# Shaping a nanobody against a DUF6514 family protein

The target is a DUF6514 family protein from Dysosmobacter, or possibly one domain of it: MEKSLAGIAWCKGNPVHYYLLTEELENELKLYGVSVSYLGETAQTRGLTLSYQGAMRLLDLLRRGTVTPVTACDVVMDWLLDQD

The starting binder is a nanobody (VHH) of 125 residues: QVQLVESGGGSVQAGGSLRLSCAASGYTLSKAIAGWFRQAPGKEREGVAALSYLAGSTYYADSVKGRFTVSLDNAKNTVYLQMNSLKPEDTALYYCAAFKIVFERGDSGESYGYWGQGTQVTVSA

Computed backbone of the complex, before any changes:
């Protein structure tokens, strides 16, 4: 599983890092997820989407909202339920 | 306990169609990436088609694009593979797989992949 930095936001003077998670399965089938790190805490979602572009849009949404690990999983779940 | 049960395999002549089904229990497929893999004799297993219902995304191998369609019936908790314009090269054991979405704090390393036992598809020239 690869972890690549996709964005940074600032919360109370400290950085919040937003990472794209990529897991390659067979025949270049890739599963994408997201990871949020702040002050040594990490919250992440693995196996979220097959769409690179969808994962990157979610990461931008998390960054713009300055989402931290405490609420990250709830925000991702809400995003999933709104994808109709 | 997650279980995946494939059905719909069989023999068909080239140019024909088959529809594979994979019924799941113990986990809701709309909350997973669900899909189909295949393994022909003497070859490595390969991904064929997959979908994420909630995220609205799909994957198709280049060799099946335009001929195969993956879909999910959420009410039946069943993922399908519609296979059209079948070729002898599509002959393989077809597996259903599901990869549940994992929400975690820290790095748990929790396993999230589940596999069926497979259903045989044989395409005659």
């Amino acid at each position: 599983m690869e972890k690549s930095l996709a964005g940074i936001a600032w919360c109370k003077g400290n950085p919040v890092h937003y990472y794209l998670l990529t897991e390659e399965l067979e025949n270049e089938l890739k599963l994408y997820g997201v990871s949020v790190s702040y002050l040594g805490e990490t919250a992440q979602t693995r196996g979220l989407t097959l769409s690179y572009q969808g994962a990157m849009r979610l990461l931008d949404l998390l960054r713009r909202g300055t989402v931290t690990p405490v609420t990250a999983c709830d925000v991702v779940m809400d995003w999933l339920l709104d994808q109709d | 306990q997650v279980q995946l049960v494939e059905s719909g395999g069989g023999s068909v002549q080239a140019g024909g169609s088959l529809r594979l089904s994979c019924a799941a229990s113990g986990y809701t497929l709309s909350k997973a990436i669900a899909g189909w893999f295949r393994q022909a004799p003497g070859k490595e297993r390969e991904g064929v088609a997959a979908l994420s219902y909630l995220a609205g995304s799909t994957y198709y191998a280049d060799s099946v694009k335009g001929r195969f369609t993956v879909s999910l019936d959420n009410a039946k908790n069943t993922v399908y593979l519609q296979m059209n314009s079948l070729k002898p090269e599509d002959t393989a054991l077809y597996y259903c797989a599901a990869f549940k979405i994992v929400f975690e704090r820290g790095d748990s390393g929790e396993s999230y992949g589940y596999w069926g036992q497979g259903t045989q598809v044989t395409v005659s020239a």

Residues are numbered sequentially along each chain, without an antibody numbering scheme. However plausible they look, all structures and binding effects here are computed, not measured.

The nanobody's CDR3 runs along a target strand, making backbone hydrogen bonds to T42, Q44 and R46, while binder F103 reaches target C73, V76 and M77 on a neighbouring helix. CDR1 and CDR2 cover the target loop from G47 to L50, and the framework meets target E26, N27 and L29. Each design changes the incumbent, the best binder so far, and is compared with it.

## CDR1 and CDR3

Due to I33→P, the predicted interaction is severely undermined. In the incumbent, this CDR1 isoleucine rests against target L31, G47, T49 and L50. With proline, no reliable pose emerges, so there are no new contacts to interpret. Proline has less reach, restricts the backbone and lacks an amide hydrogen, any of which could unsettle this spot.

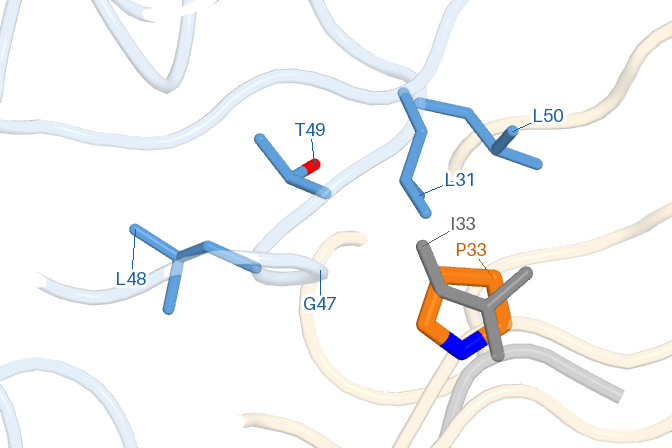
The I33→P change beside target L31 and G47 to L50, with the old side chain in gray, the new one in orange and target residues in blue. Dashes in these pictures mark polar contacts in a single prediction; a bond that most other predictions lack is treated as absent in the text.

Pairing I101→Y with Y112→F destabilizes the modelled complex. Binder I101 touches target L48, and the larger tyrosine adds G47 and L80. At binder position 112, removing the hydroxyl costs a hydrogen bond to target E23, though the ring stays against E23 and L31 and now meets R46. Meanwhile, binder V102 loses its packing on target R46, and binder E104 loses its salt bridge there. Either change could be responsible, and neither is kept.

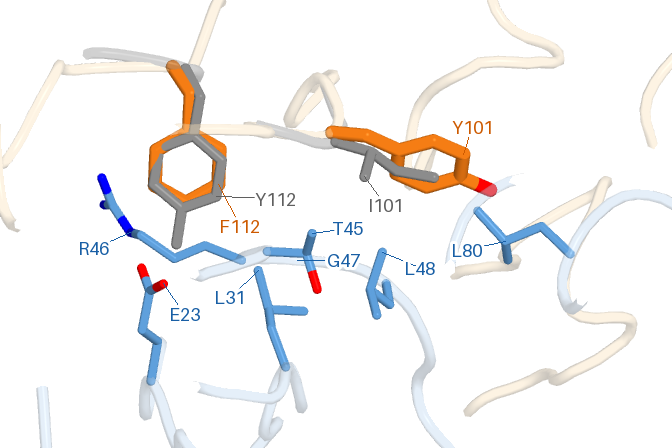
The I101→Y and Y112→F changes among target E23, L31, R46, L48 and L80.

The V102→S design scores as detrimental to predicted binding. Serine preserves the backbone hydrogen bond to target R46 but gives up valine's side-chain contact with it. Further away, binder Y59 slips off target L50. Serine is small and less inclined than valine to form a strand, so it may support this stretch of CDR3 less well.

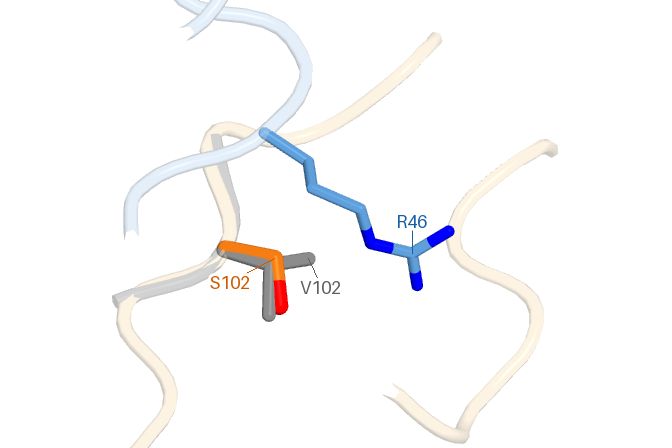
The V102→S change next to target R46.

## CDR2 and the length of CDR3

With Y59→L and Y112→F together, the interaction is predicted to weaken sharply. In CDR2, Y59 lies on target L29 and L50 and hydrogen-bonds to the backbone of N27. Leucine retains only the L29 contact, and nearby binder S57 loses its hydrogen bonds to target T49 and L50. F112 again exchanges the bond to target E23 for contact with R46. The disturbance around CDR2 makes the leucine a suspect, but the pairing leaves this unproven.

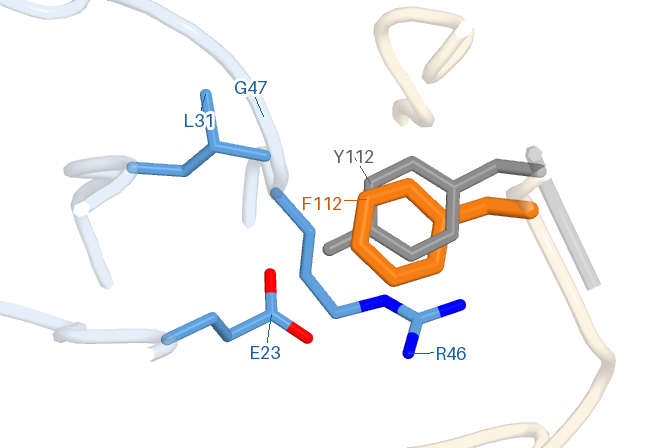
The Y112→F change with target E23, L31, R46 and G47.

The computed effect of K100→Y is a less stable complex. Both lysine and tyrosine only graze target R46. Binder E104 and G106 actually gain contacts with target R46 and Q44, respectively, so the contacts do not explain the decline.

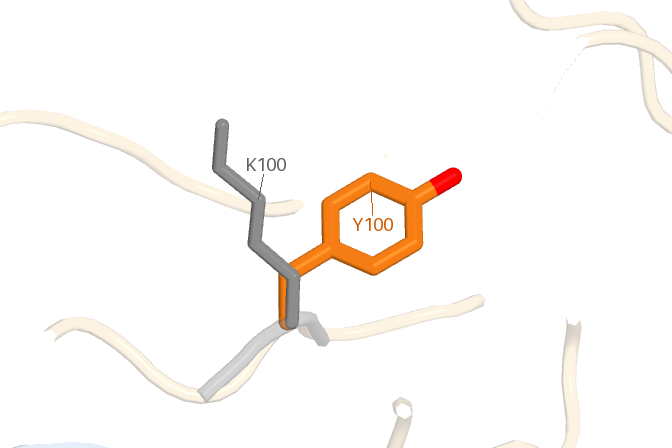
The K100→Y change, with no target residue close enough to be drawn.

For S111→T, the predicted verdict is inconsequential. Serine has no lasting contact with the target, whereas threonine hydrogen-bonds to target E23 and R46, and binder D107 gains a salt bridge to target K3. However, binder Y112 lets go of target E23 and L31. The gains and losses may simply cancel, and the incumbent stays.

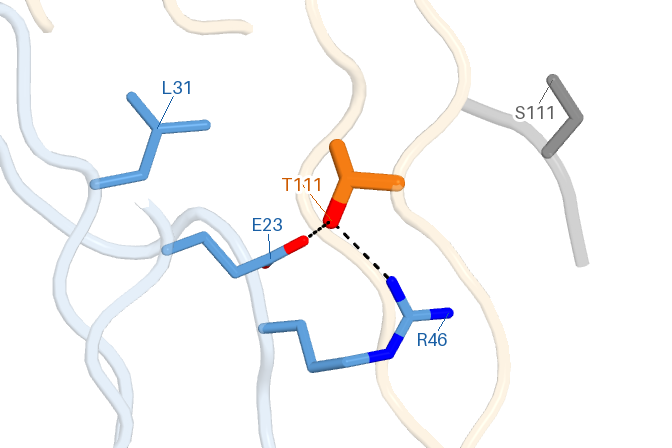
The S111→T change near target E23, L31 and R46, with the old binder laid onto the new pose.

After V102→Q, the modelled interaction is essentially undisturbed. Like serine, glutamine keeps the backbone bond to target R46 and loses the side-chain packing. That loss alone is therefore unlikely to explain serine's poorer result. Glutamine's greater size or better tolerance of a strand conformation may make the difference. Valine stays in place.

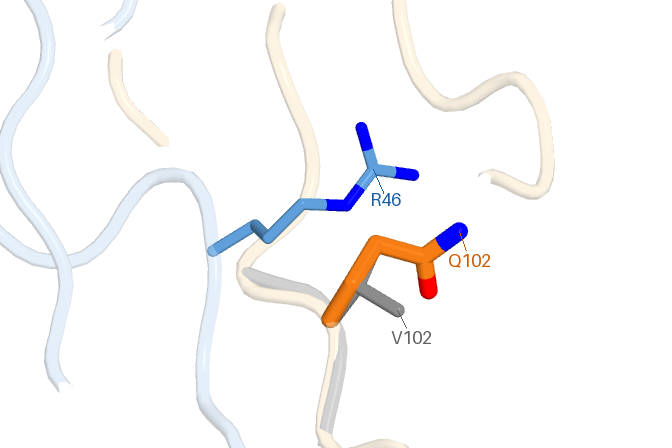
The V102→Q change next to target R46.

Combining S57→I and V102→F is predicted to destabilize the complex greatly. No trustworthy pose is found. In the incumbent, binder S57 hydrogen-bonds to target T49 and the backbone of L50, which an isoleucine side chain cannot do. Phenylalanine also puts a bulky ring where binder V102 pairs with target R46. Both are plausible problems, and this design cannot separate them.

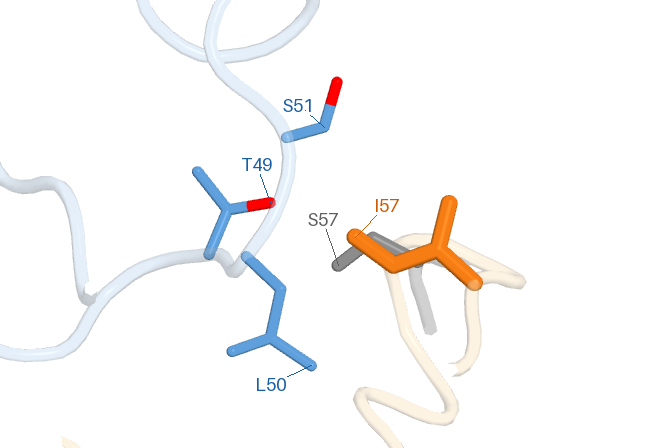
The S57→I change beside target T49, L50 and S51.

The design carrying L51→F and I101→Y is judged strongly detrimental to computed binding. Binder position 51 only brushes target L50 with either side chain. Y101 again spreads from target L48 to G47 and L80, while binder Y59 loses target L50. Both designs with Y101 fare poorly despite its wider contact, hinting that the ring is an awkward fit, though each includes another change.

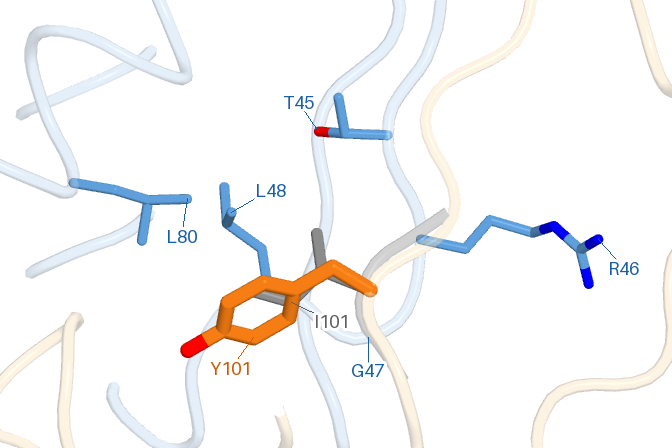
The I101→Y change among target T45, R46, G47, L48 and L80.

Due to D107→Y, predicted binding hardly moves. The aspartate sits at the fringe of target Q44, while the tyrosine lies against target M1, and binder I33 loses touch with target G47. A contact with the possibly mobile end of a chain may be worth little. The change is not carried forward.

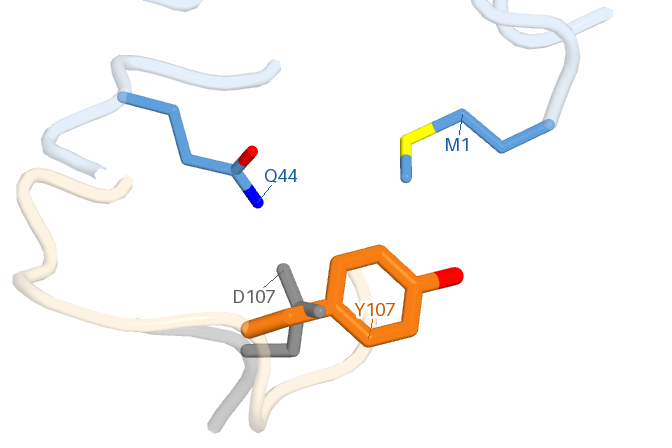
The D107→Y change with target M1 and Q44.

## The helix and the adjoining loop

Together, S52→A and F103→M stabilize the modelled complex. In CDR2, S52 only skims target L48 and L50, whereas alanine settles against L50, a nonpolar partner for its methyl group. In CDR3, methionine takes over the phenylalanine's contacts with target T45, C73, V76 and M77, and its flexible chain may fit this largely hydrophobic patch more comfortably. Binder I101 loses its packing on target L48. The credit cannot be divided, and both changes enter the new incumbent.

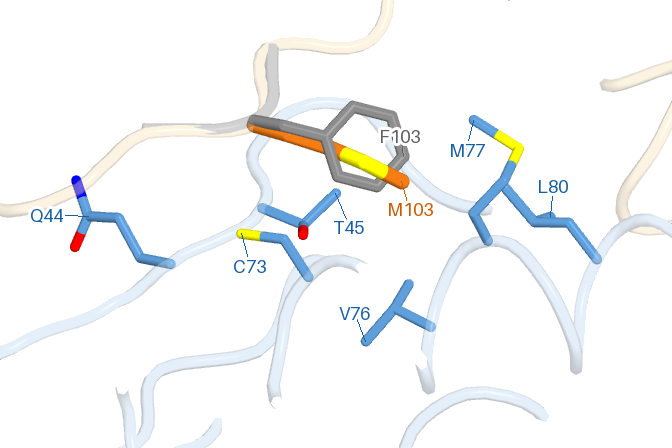
The F103→M change against target T45, C73, V76, M77 and L80.

L54→N is rated detrimental to predicted binding. This CDR2 residue touches target L80 before and after, and binder S57 even gains contact with target S51. The likely difference is chemical: a polar amide against leucine is harder to strip of water and offers less hydrophobic benefit than a second leucine does.

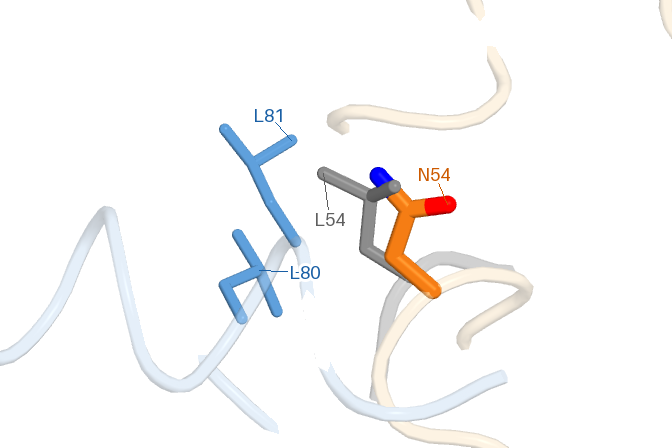
The L54→N change beside target L80 and L81.

With I101→M, the computed interaction is reinforced. In the present incumbent, the isoleucine is only loosely in touch with target T45, R46, G47 and L80. Methionine packs against T45 and L80, bridging strand and helix, and binder D107 now touches and hydrogen-bonds to target Q44. A slender, unbranched side chain seems to span this gap where isoleucine falls short and a rigid tyrosine may crowd it. This design becomes the incumbent.

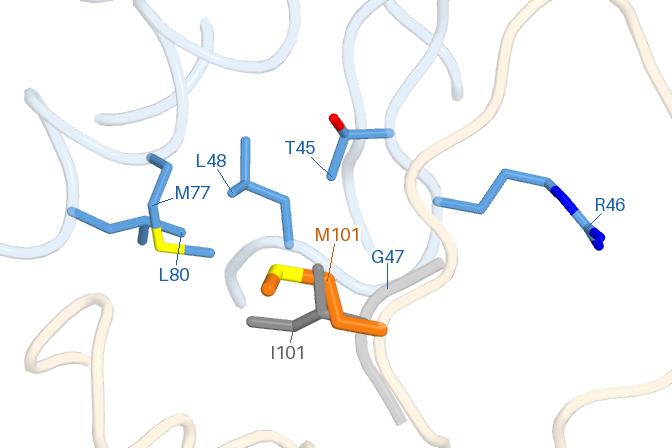
The I101→M change among target T45, G47, L48, M77 and L80.

## Around target Q44 and R46

The expected outcome of E104→H is a destabilized complex. Glutamate pairs backbone to backbone with target Q44, also packs against and hydrogen-bonds to that residue, and forms a salt bridge with target R46. Histidine keeps only the backbone pairing, and binder D107 loses its packing on Q44 too. The ring apparently cannot reproduce the reach and hydrogen bonding of the carboxylate.

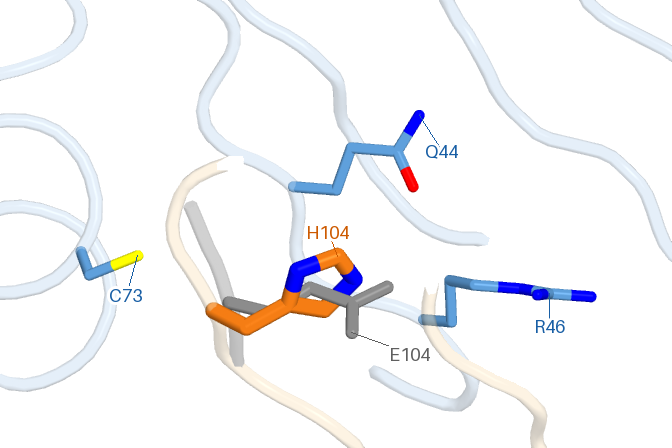
The E104→H change with target Q44, R46 and C73.

The Y112→L design comes out as beneficial to predicted binding. In the incumbent, tyrosine hydrogen-bonds to target E23 and touches E23, L31, R46 and G47. Leucine keeps only R46. The salt bridge from binder E104 to target R46 also disappears, as does a hydrogen bond from the backbone of binder G47 to target N27. In return, binder M101 gains packing on target G47 and L48. The smaller residue may let CDR3 seat its methionine better, and the lost polar contacts appear dispensable here. The change joins the incumbent.

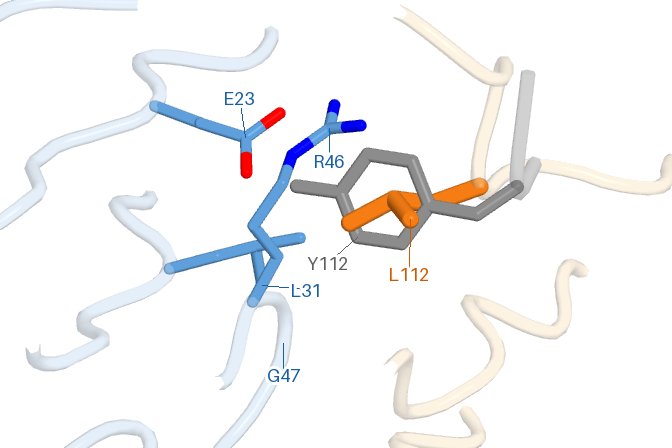
The Y112→L change with target E23, L31, R46 and G47.

Due to Y59→L and E104→K, the modelled interaction is badly undermined. Binder Y59 now touches only target L29, and leucine adds L50, yet binder S57 again loses its hydrogen bond to target T49. Like histidine, K104 keeps only the backbone pairing with target Q44, and it brings a positive charge near target R46. New hydrogen bonds from binder S108 to target Q44 and R46 do not rescue the design. Either change, or both, may be at fault.

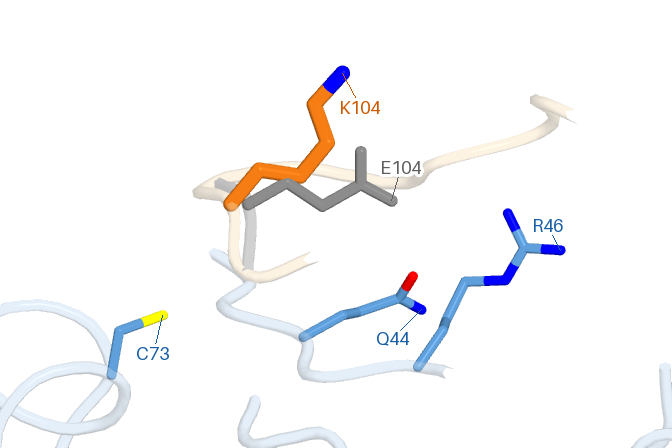
The E104→K change with target Q44, R46 and C73.

## The resulting interface

The best design carries S52→A, I101→M, F103→M and Y112→L: QVQLVESGGGSVQAGGSLRLSCAASGYTLSKAIAGWFRQAPGKEREGVAALAYLAGSTYYADSVKGRFTVSLDNAKNTVYLQMNSLKPEDTALYYCAAFKMVMERGDSGESLGYWGQGTQVTVSA

Its predicted binding is far better than that of the starting nanobody, and its interface is modelled with confidence.

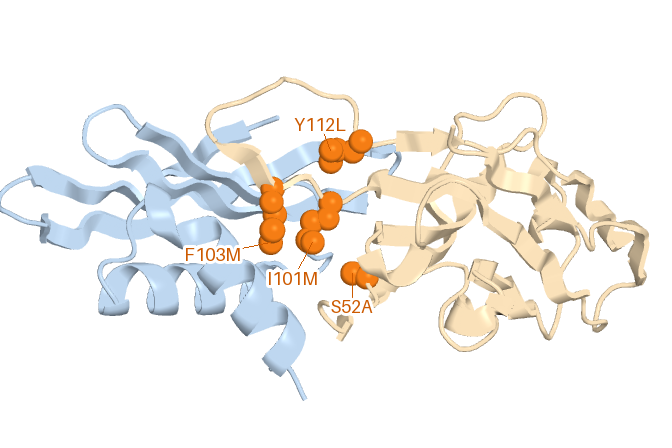
The whole final complex, with the target in pale blue, the binder in pale orange and the side chains that differ from the start as orange spheres.

The predictions favor a CDR3 that pairs with the target strand, through backbone bonds from binder V102, E104 and G106 to target R46, Q44 and T42. Valine or glutamine serves at binder position 102, while glutamate is preferred at 104, probably for its side-chain hold on target Q44. Flexible hydrophobic residues suit the space between strand and helix: binder M101 meets target T45, G47, L48 and L80, and binder M103 meets target T45, C73, V76 and M77. At binder position 112, leucine is favored over tyrosine.

Around target T49 and L50, the favored design keeps hydrophobic I33, small A52 and hydrogen-bonding S57, though the last two are never changed alone. Binder F37, Y59 and F99 lay aromatic rings over the patch formed by target L25, L29 and L31, and binder R45 forms a salt bridge with target E26.

The predictions argue against proline at binder position 33, asparagine at 54, tyrosine at 100, serine at 102 and histidine at 104. F51, I57, L59, Y101, F102, K104 and F112 also warrant caution in the binder, although each appears only alongside another change. Extra contacts from positions 107 and 111 bring no clear predicted gain, so the models seem to reward a good fit along the strand and helix more than added contacts at the rim.